# Designing a minibinder against 6-carboxy-5,6,7,8-tetrahydropterin synthase

The target is a bacterial enzyme, 6-carboxy-5,6,7,8-tetrahydropterin synthase.

Target sequence: MKIHHIQLSASYDIYASHILKNPKWNAQKNKKVFGHCARLHGHQYRAIVTVAGKINSESGMLINGYDLDALVKKHILEYLDHHHLNEADPFFKTHLPTAEWIAVFIFKKLKNKLPKNCKLTKVRVYETPNLYVDYPN

Starting binder, 81 residues: SLDYLQFLYNMFKNIDSKGKANKYLKPIKLAIKYAETESEKNFAKEFYKLFKKNWKTKSKKELLKIFEETFEKHLGHPIPQ

Computed backbone of the complex, before any changes:
Amino acid sequence: MKIHHIQLSASYDIYASHILKNPKWNAQKNKKVFGHCARLHGHQYRAIVTVAGKINSESGMLINGYDLDALVKKHILEYLDHHHLNEADPFFKTHLPTAEWIAVFIFKKLKNKLPKNCKLTKVRVYETPNLYVDYPN
Amino acid sequence: SLDYLQFLYNMFKNIDSKGKANKYLKPIKLAIKYAETESEKNFAKEFYKLFKKNWKTKSKKELLKIFEETFEKHLGHPIPQ
């Protein structure tokens, strides 16, 4: 029987607020560099998690979707969804909560939580429907 | 700011009414802290109290109505859809 490799992607909505400020700058400089993002602002982010591995020949699955959802809820959504990102996790004490750093955060938090037969290959974060970042690639 | 109040309204429209009160109370508290006008601040303070009192016993539709009525009371116009 052939062994088939597959990628599975799942999408998650995250409603969160952020303020993009450098604490070393005055208000004028922060407004010049960050614009409207220097004021309290919120987004409906969409995070897409992509996992890869072999299709199990007996179940026909890479991973049970409910199990993936539970892992994402436990390790990501409980920290980010409906939160003020600047105060959501110690990671954001040293990293501004940009879409870029949100994608890195999600990847780092999940990569070692998956079953051994699954590998996290990509996190995509949409800040708006038309603007996204990918991590690591 | 009015943009954040709009975000907050949209967030409530799209939530599951279950969950911890703190998950929903913290965004309202931020509206108080970062209010740009006295009307926005008074709205956010009153809505915080009403949400805290009612979230366990009221439906999402009822909580949204409370949001809308409180907003109009303090801001003087309906919240934009």
């Amino acid at each position: 029987m052939k062994i088939h490799h597959i990628q599975l992607s799942a999408s998650y909505d995250i409603y969160a607020s952020h303020i993009l400020k450098n604490p070393k700058w005055n208000a004028q400089k922060n407004k010049k560099v960050f614009g409207h993002c220097a004021r309290l602002h919120g987004h409906q982010y969409r995070a897409i998690v992509t996992v890869a591995g072999k299709i199990n020949s007996e179940s026909g699955m890479l991973i049970n979707g409910y199990d993936l959802d539970a892992l994402v809820k436990k390790h990501i959504l409980e920290y980010l969804d409906h939160h003020h990102l600047n105060e959501a996790d110690p990671f954001f004490k040293t990293h501004l909560p940009t879409a870029e750093w949100i994608a890195v955060f999600i990847f780092k938090k999940l990569k070692n939580k998956l079953p051994k037969n699954c590998k996290l290959t990509k996190v995509r974060v949409y800040e708006t429907p038309n603007l996204y970042v990918d991590y690591p690639n | 700011s009015l943009d954040y109040l709009q975000f907050l309204y949209n967030m409530f429209k799209n939530i599951d009414s279950k969950g911890k009160a703190n998950k929903y109370l913290k965004p309202i508290k931020l509206a108080i802290k970062y209010a740009e006008t006295e009307s926005e601040k008074n709205f956010a303070k009153e809505f915080y109290k009403l949400f805290k009192k009612n979230w366990k016993t009221k439906s999402k539709k009822e909580l949204l109505k409370i949001f809308e009525e409180t907003f109009e009371k303090h801001l003087g116009h309906p919240i934009p859809q």

The site on the target includes strand residues Tyr15 to Ser17 and His41 to His43, loop residues Ile19, Arg39, Leu40 and Asp81 to His84, and helical Leu77. All structures and outcomes here are computed predictions, plausible but never checked by measurement.

Every replacement is made in the binder. Each variant is built from, and compared with, the best design so far, called the reference.

## The two contact helices and the loop between them

Problem: What happens when Tyr4Ile, Phe7Leu, Tyr34Phe and Glu36Arg are made together?

Solution: The variant ranks far worse and is dropped. It has no reliable pose. Two aromatic rings are gone from helix 1, and a positive charge replaces the partner of target Arg39, but the blame cannot be divided.

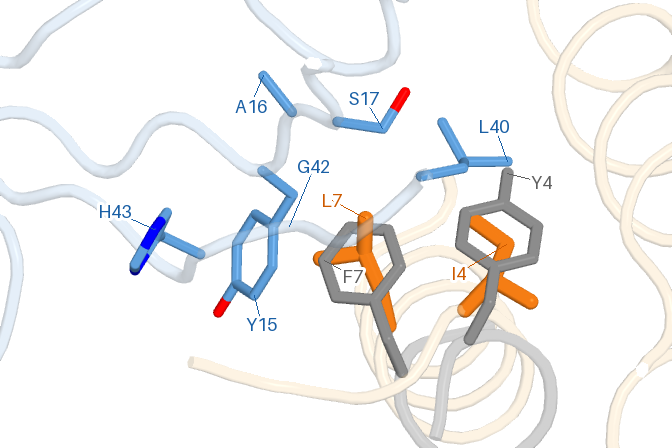
Phe7Leu and Tyr4Ile near target Tyr15, Leu40 and His43, with old side chains gray, new ones orange and target residues blue. The close-ups each come from a single predicted structure, whose polar contacts are dashed; the discussion ignores those that don't recur across predictions.

Problem: What does Met11Leu do in helix 1?

Solution: The ranking is essentially unchanged, so Met11 stays. Both side chains rest against target Tyr15 and His82, suggesting that either medium-sized hydrophobic group serves.

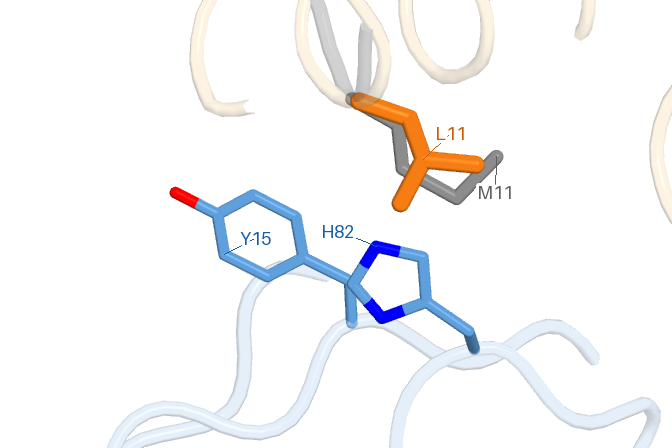
Met11Leu with target Tyr15 and His82.

Problem: How does Phe7Ser, also in helix 1, fare?

Solution: It is a predicted loss, and Phe7 remains. The ring lies against target Tyr15, Ala16, Gly42 and His43. Serine reaches only Gly42, hydrogen bonding to its backbone, while binder Met11 loses target His82. One hydrogen bond apparently cannot repay so much packing.

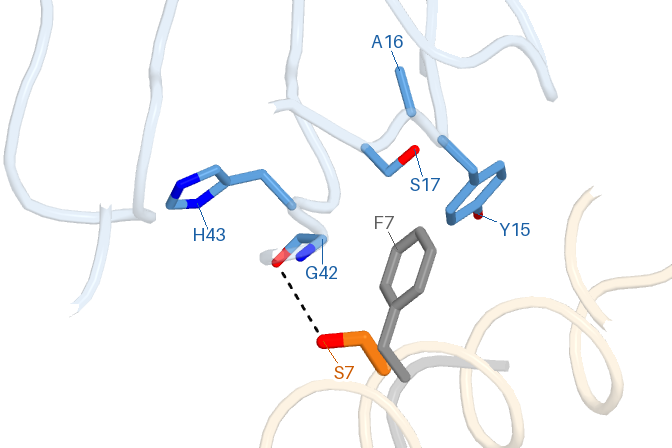
Phe7Ser with target Tyr15, Ala16, Gly42 and His43.

Problem: And Phe7Asn?

Solution: This also ranks worse and is discarded. Asparagine hydrogen bonds to target His41 and the Gly42 backbone, but packs only against Gly42. Again, broad coverage seems to outweigh polar bonds.

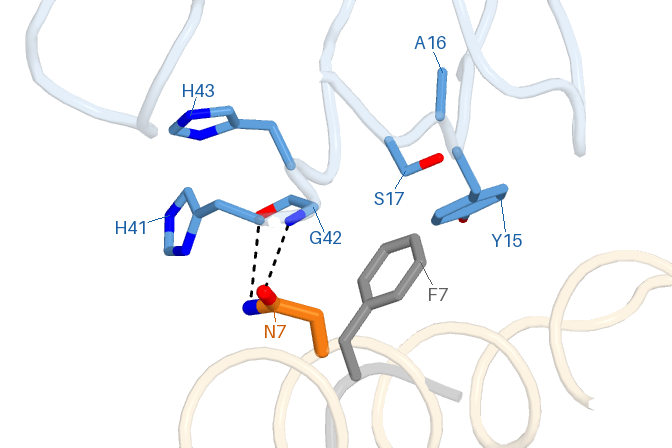
Phe7Asn with target Tyr15, His41, Gly42 and His43.

Problem: What follows from Ile15Gly, in the loop after helix 1?

Solution: A predicted gain makes this the new reference. Isoleucine only grazes target His82, and glycine grazes both it and target Tyr15. Binder Tyr24 gains a hydrogen bond to target His82, while binder Asn14 loses its packing on target Tyr15 and binder Lys23 its salt bridge to target Asp81. Glycine's flexibility may let the loop settle differently.

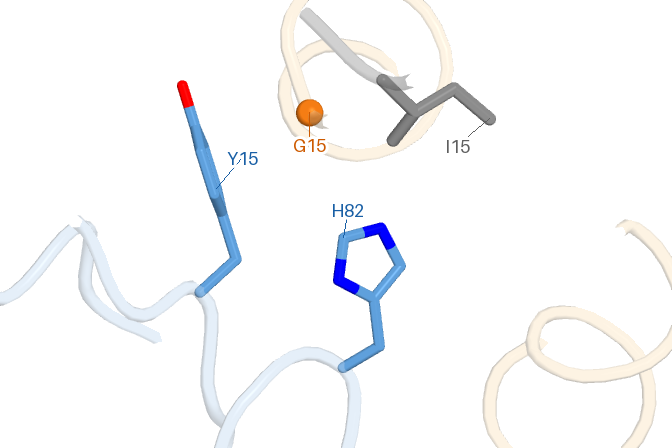
Ile15Gly with target Tyr15 and His82.

Problem: What is the combined effect of Tyr4Arg, Met11Gln, Asp16Ile and Tyr34Leu?

Solution: The predicted loss is large, and none is kept. No dependable pose emerges. In the reference, Tyr4 and Tyr34 flank target Leu40, Met11 meets target Tyr15 and His82, and Asp16 brushes target Asp81 and His82. Disturbing several packing sites at once may be too much.

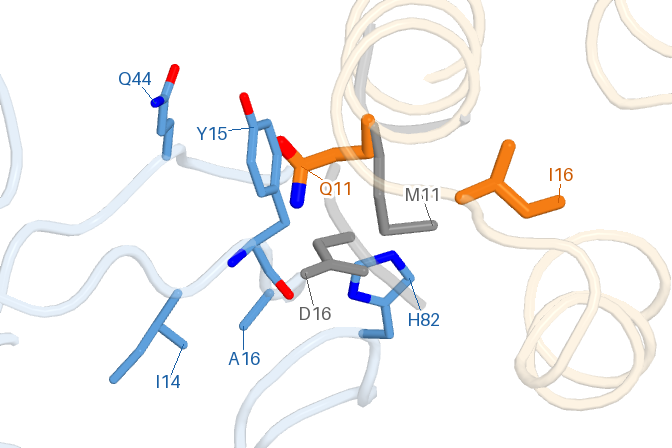
Met11Gln and Asp16Ile, overlaid on the reference pose, near target Tyr15, Ala16 and His82.

Problem: How does Lys23Leu in helix 2 compare?

Solution: It ranks better and becomes the reference. Both residues pack against target His82. With lysine's salt bridge already gone, leucine plausibly offers that packing without an unpaired charge, and it suits a helix.

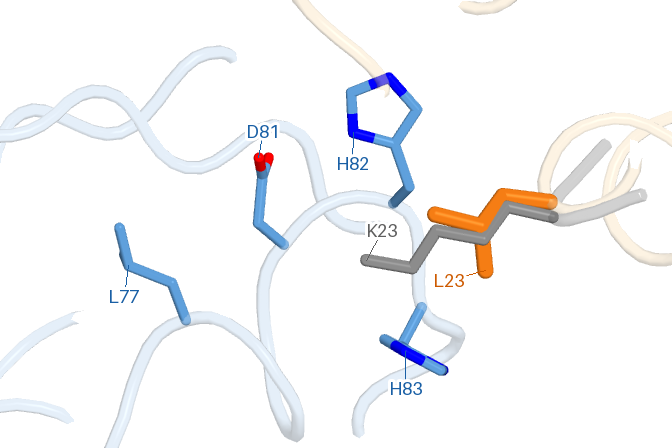
Lys23Leu with target Leu77, Asp81, His82 and His83.

Problem: What comes of Phe7Lys?

Solution: The variant ranks far worse, so phenylalanine stays. The model cannot place this binder with confidence. A flexible, charged chain is probably a poor match for the strand surface that the ring covers.

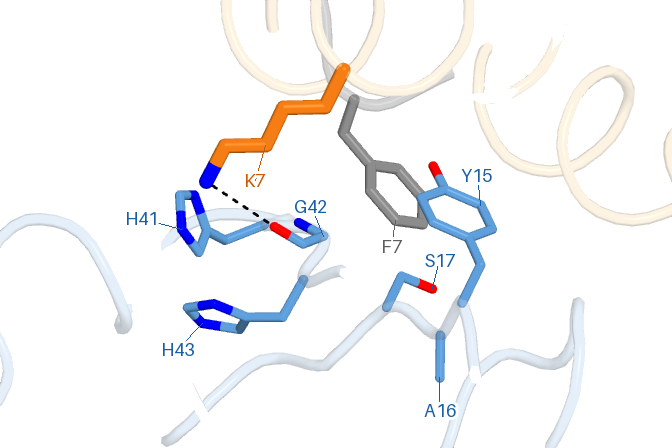
Phe7Lys with target Tyr15, Ala16, Gly42 and His43.

Problem: How do Leu2Glu, Asn14Tyr, Pro27Ser and Pro80Lys perform together?

Solution: They bring a predicted gain, and all enter the reference. Positions 2 and 80 have no lasting target contact. Before and after, position 14 in helix 1 only skims target Tyr15, and position 27 in helix 2 skims target His82.

The contacts shift elsewhere. Binder Ser17 now hydrogen bonds to target His82, and binder Lys20 packs on that histidine and switches its salt bridge from target Glu78 to Asp81. Binder Tyr24 loses its hydrogen bond to target His82, and binder Lys26 its salt bridge to target Glu87. Removing a helical proline could help, but no single replacement can be credited.

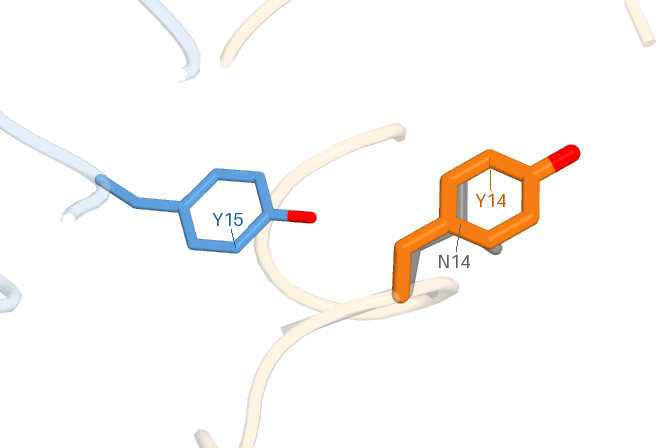
Asn14Tyr with target Tyr15.

## Around target Leu40 and the histidines

Problem: What does Tyr4Leu do in helix 1?

Solution: It ranks worse and is set aside. Tyrosine spans target Leu40 and His41, whereas leucine meets only Leu40. The ring's longer reach probably matters.

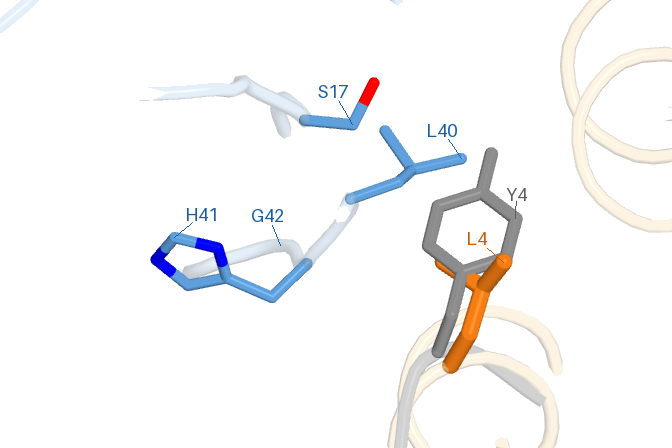
Tyr4Leu with target Ser17, Leu40, His41 and Gly42.

Problem: What about Leu30Val in helix 2?

Solution: The result is a predicted loss, so Leu30 stays. Valine retains target His84 and adds Leu40, binder Tyr4 picks up target Ser17, and binder Lys33 pairs with target Glu87. These added contacts do not explain the loss; valine's weaker helix preference might.

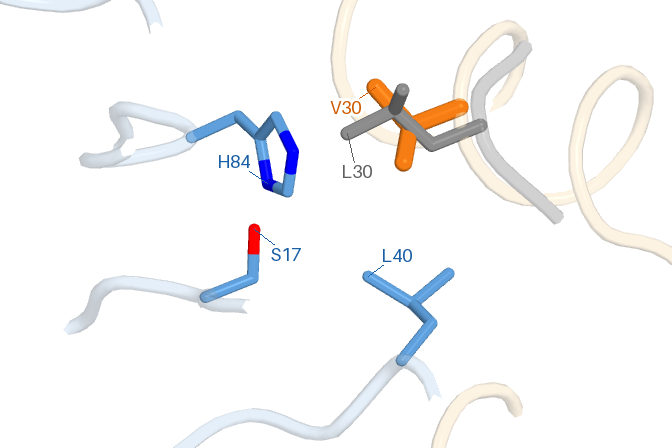
Leu30Val with target Ser17, Leu40 and His84.

Problem: Where do Asn10Gln, Tyr14Ile, Leu23Tyr and Leu30Ala leave the design?

Solution: It ranks far worse, and the reference stands. In helix 1, position 10 loses its faint contact with target Tyr15, while position 14 keeps its own. Tyr23 retains leucine's contacts with target His82 and His83 and adds packing and a hydrogen bond with target Glu78. Ala30 still meets target His84. Binder Tyr24 and Ser27 gain hydrogen bonds to target His82 as binder Ser17 loses its own. The contacts reveal no clear culprit.

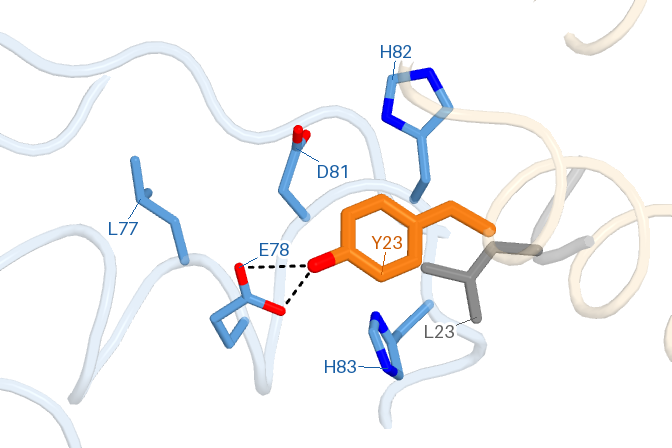
Leu23Tyr with target Glu78, Asp81, His82 and His83.

Problem: How does Phe7Ile rank?

Solution: Far worse, so it is not adopted. Isoleucine keeps target Gly42 and His43 but loses Tyr15 and Ala16, and new packing by binder Tyr4 and Glu36 does not compensate. Greasiness alone seems insufficient; a flat ring likely fits better than a side chain branched near the backbone.

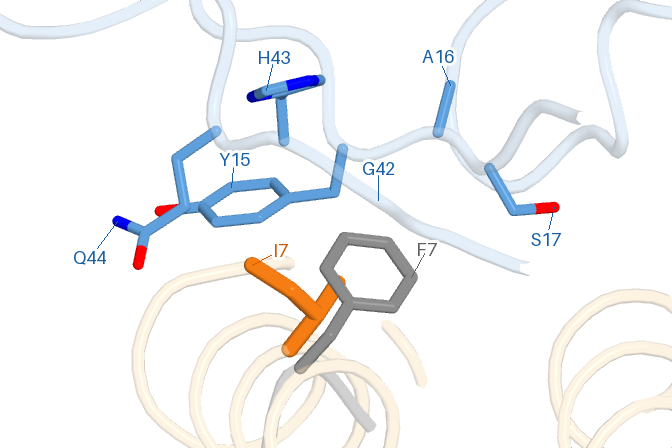
Phe7Ile with target Tyr15, Ala16, Gly42 and His43.

Problem: What does Tyr34Phe in helix 2 do by itself?

Solution: The ranking holds about level, and Tyr34 is retained. Either ring lies against target Ile19 and Leu40, so the hydroxyl appears dispensable.

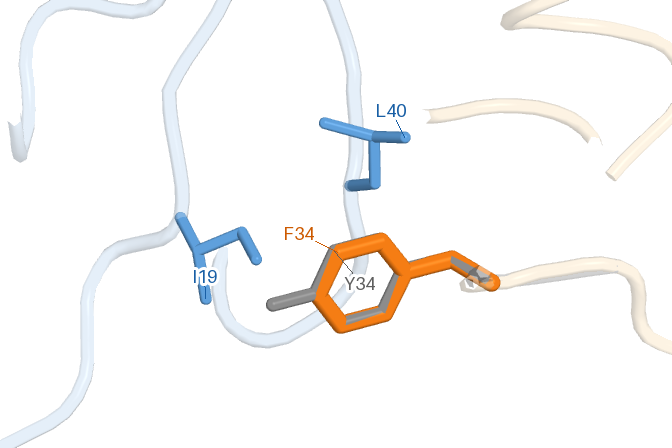
Tyr34Phe with target Ile19 and Leu40.

Problem: What results from combining Tyr4Asp, Phe7Asp, Ser17Asn and Leu30His?

Solution: A large predicted loss rules out the set. No credible pose is found. Short, charged aspartates replace two packing rings, a likely cost, but the binder's partners for target His82 and His84 change too, so the causes cannot be separated.

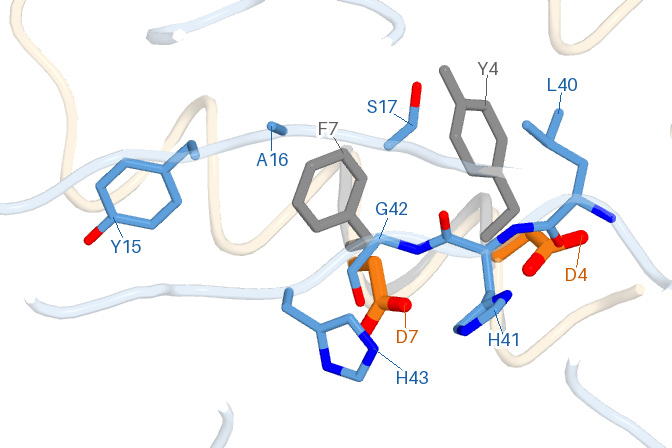
Phe7Asp and Tyr4Asp, overlaid on the reference pose, near target Tyr15, Leu40, Gly42 and His43.

## The outer edges of the site

Problem: What is the effect of Leu23Ile?

Solution: The variant ranks worse, leaving Leu23 in place. Both isomers pack against target His82 and His83, so the contacts offer no explanation. Isoleucine's branching may suit the helix or the local shape less well.

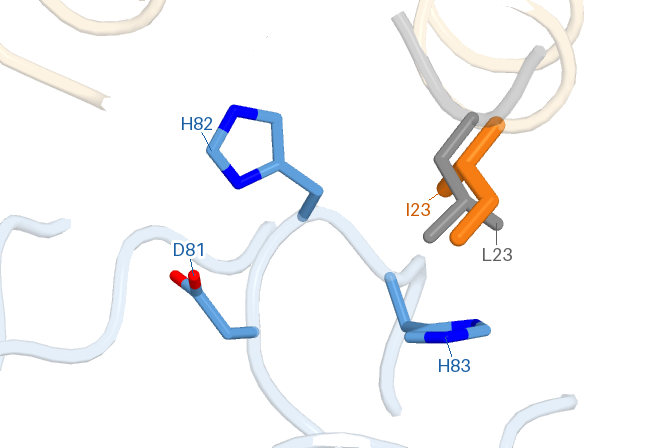
Leu23Ile with target Asp81, His82 and His83.

Problem: How does Glu36Ile, in the loop after helix 2, compare?

Solution: There is no appreciable predicted change, and Glu36 stays. Its salt bridge with target Arg39 gives way to a glancing contact, which suggests that this charge pair contributes little.

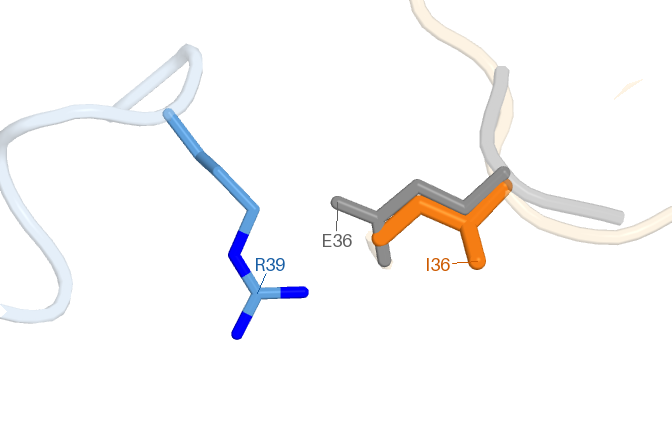
Glu36Ile with target Arg39.

## The whole interface

The best design carries Leu2Glu, Asn14Tyr, Ile15Gly, Lys23Leu, Pro27Ser and Pro80Lys. It ranks far better than the start, and its interface is predicted with confidence.

Final sequence: SEDYLQFLYNMFKYGDSKGKANLYLKSIKLAIKYAETESEKNFAKEFYKLFKKNWKTKSKKELLKIFEETFEKHLGHPIKQ

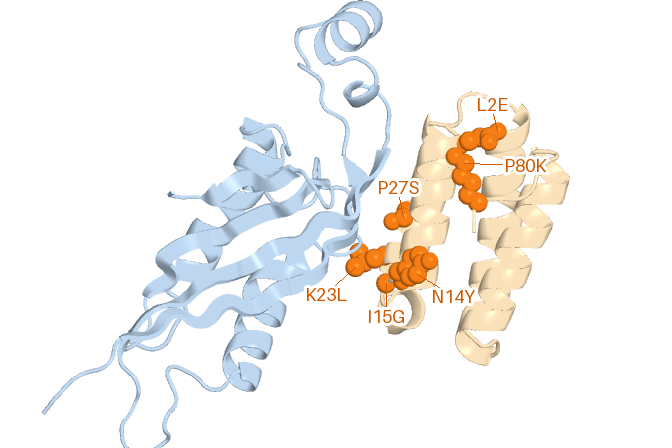
The final complex, with the target pale blue, the binder pale orange and side chains that differ from the start as orange spheres.

The predictions favor a binder that presents aromatic rings from helix 1: Phe7 across target Tyr15, Ala16, Gly42 and His43, and Tyr4 against target Leu40 and His41. Methionine or leucine serves at binder position 11, beside target Tyr15 and His82, and tyrosine or phenylalanine at 34, over target Ile19 and Leu40.

Along the target's histidine loop, the model prefers leucine at binder positions 23 and 30, with glycine nearby at 15. Binder Ser17 and Lys20 supply polar contacts to target His82 and Asp81, though neither is tested alone. The salt bridge to target Arg39 looks optional.

The predictions argue against small polar, charged or branched aliphatic residues at binder position 7, leucine at 4, and side chains branched near the backbone at 23 or 30. Extra hydrogen bonds are not expected to make up for lost aromatic packing.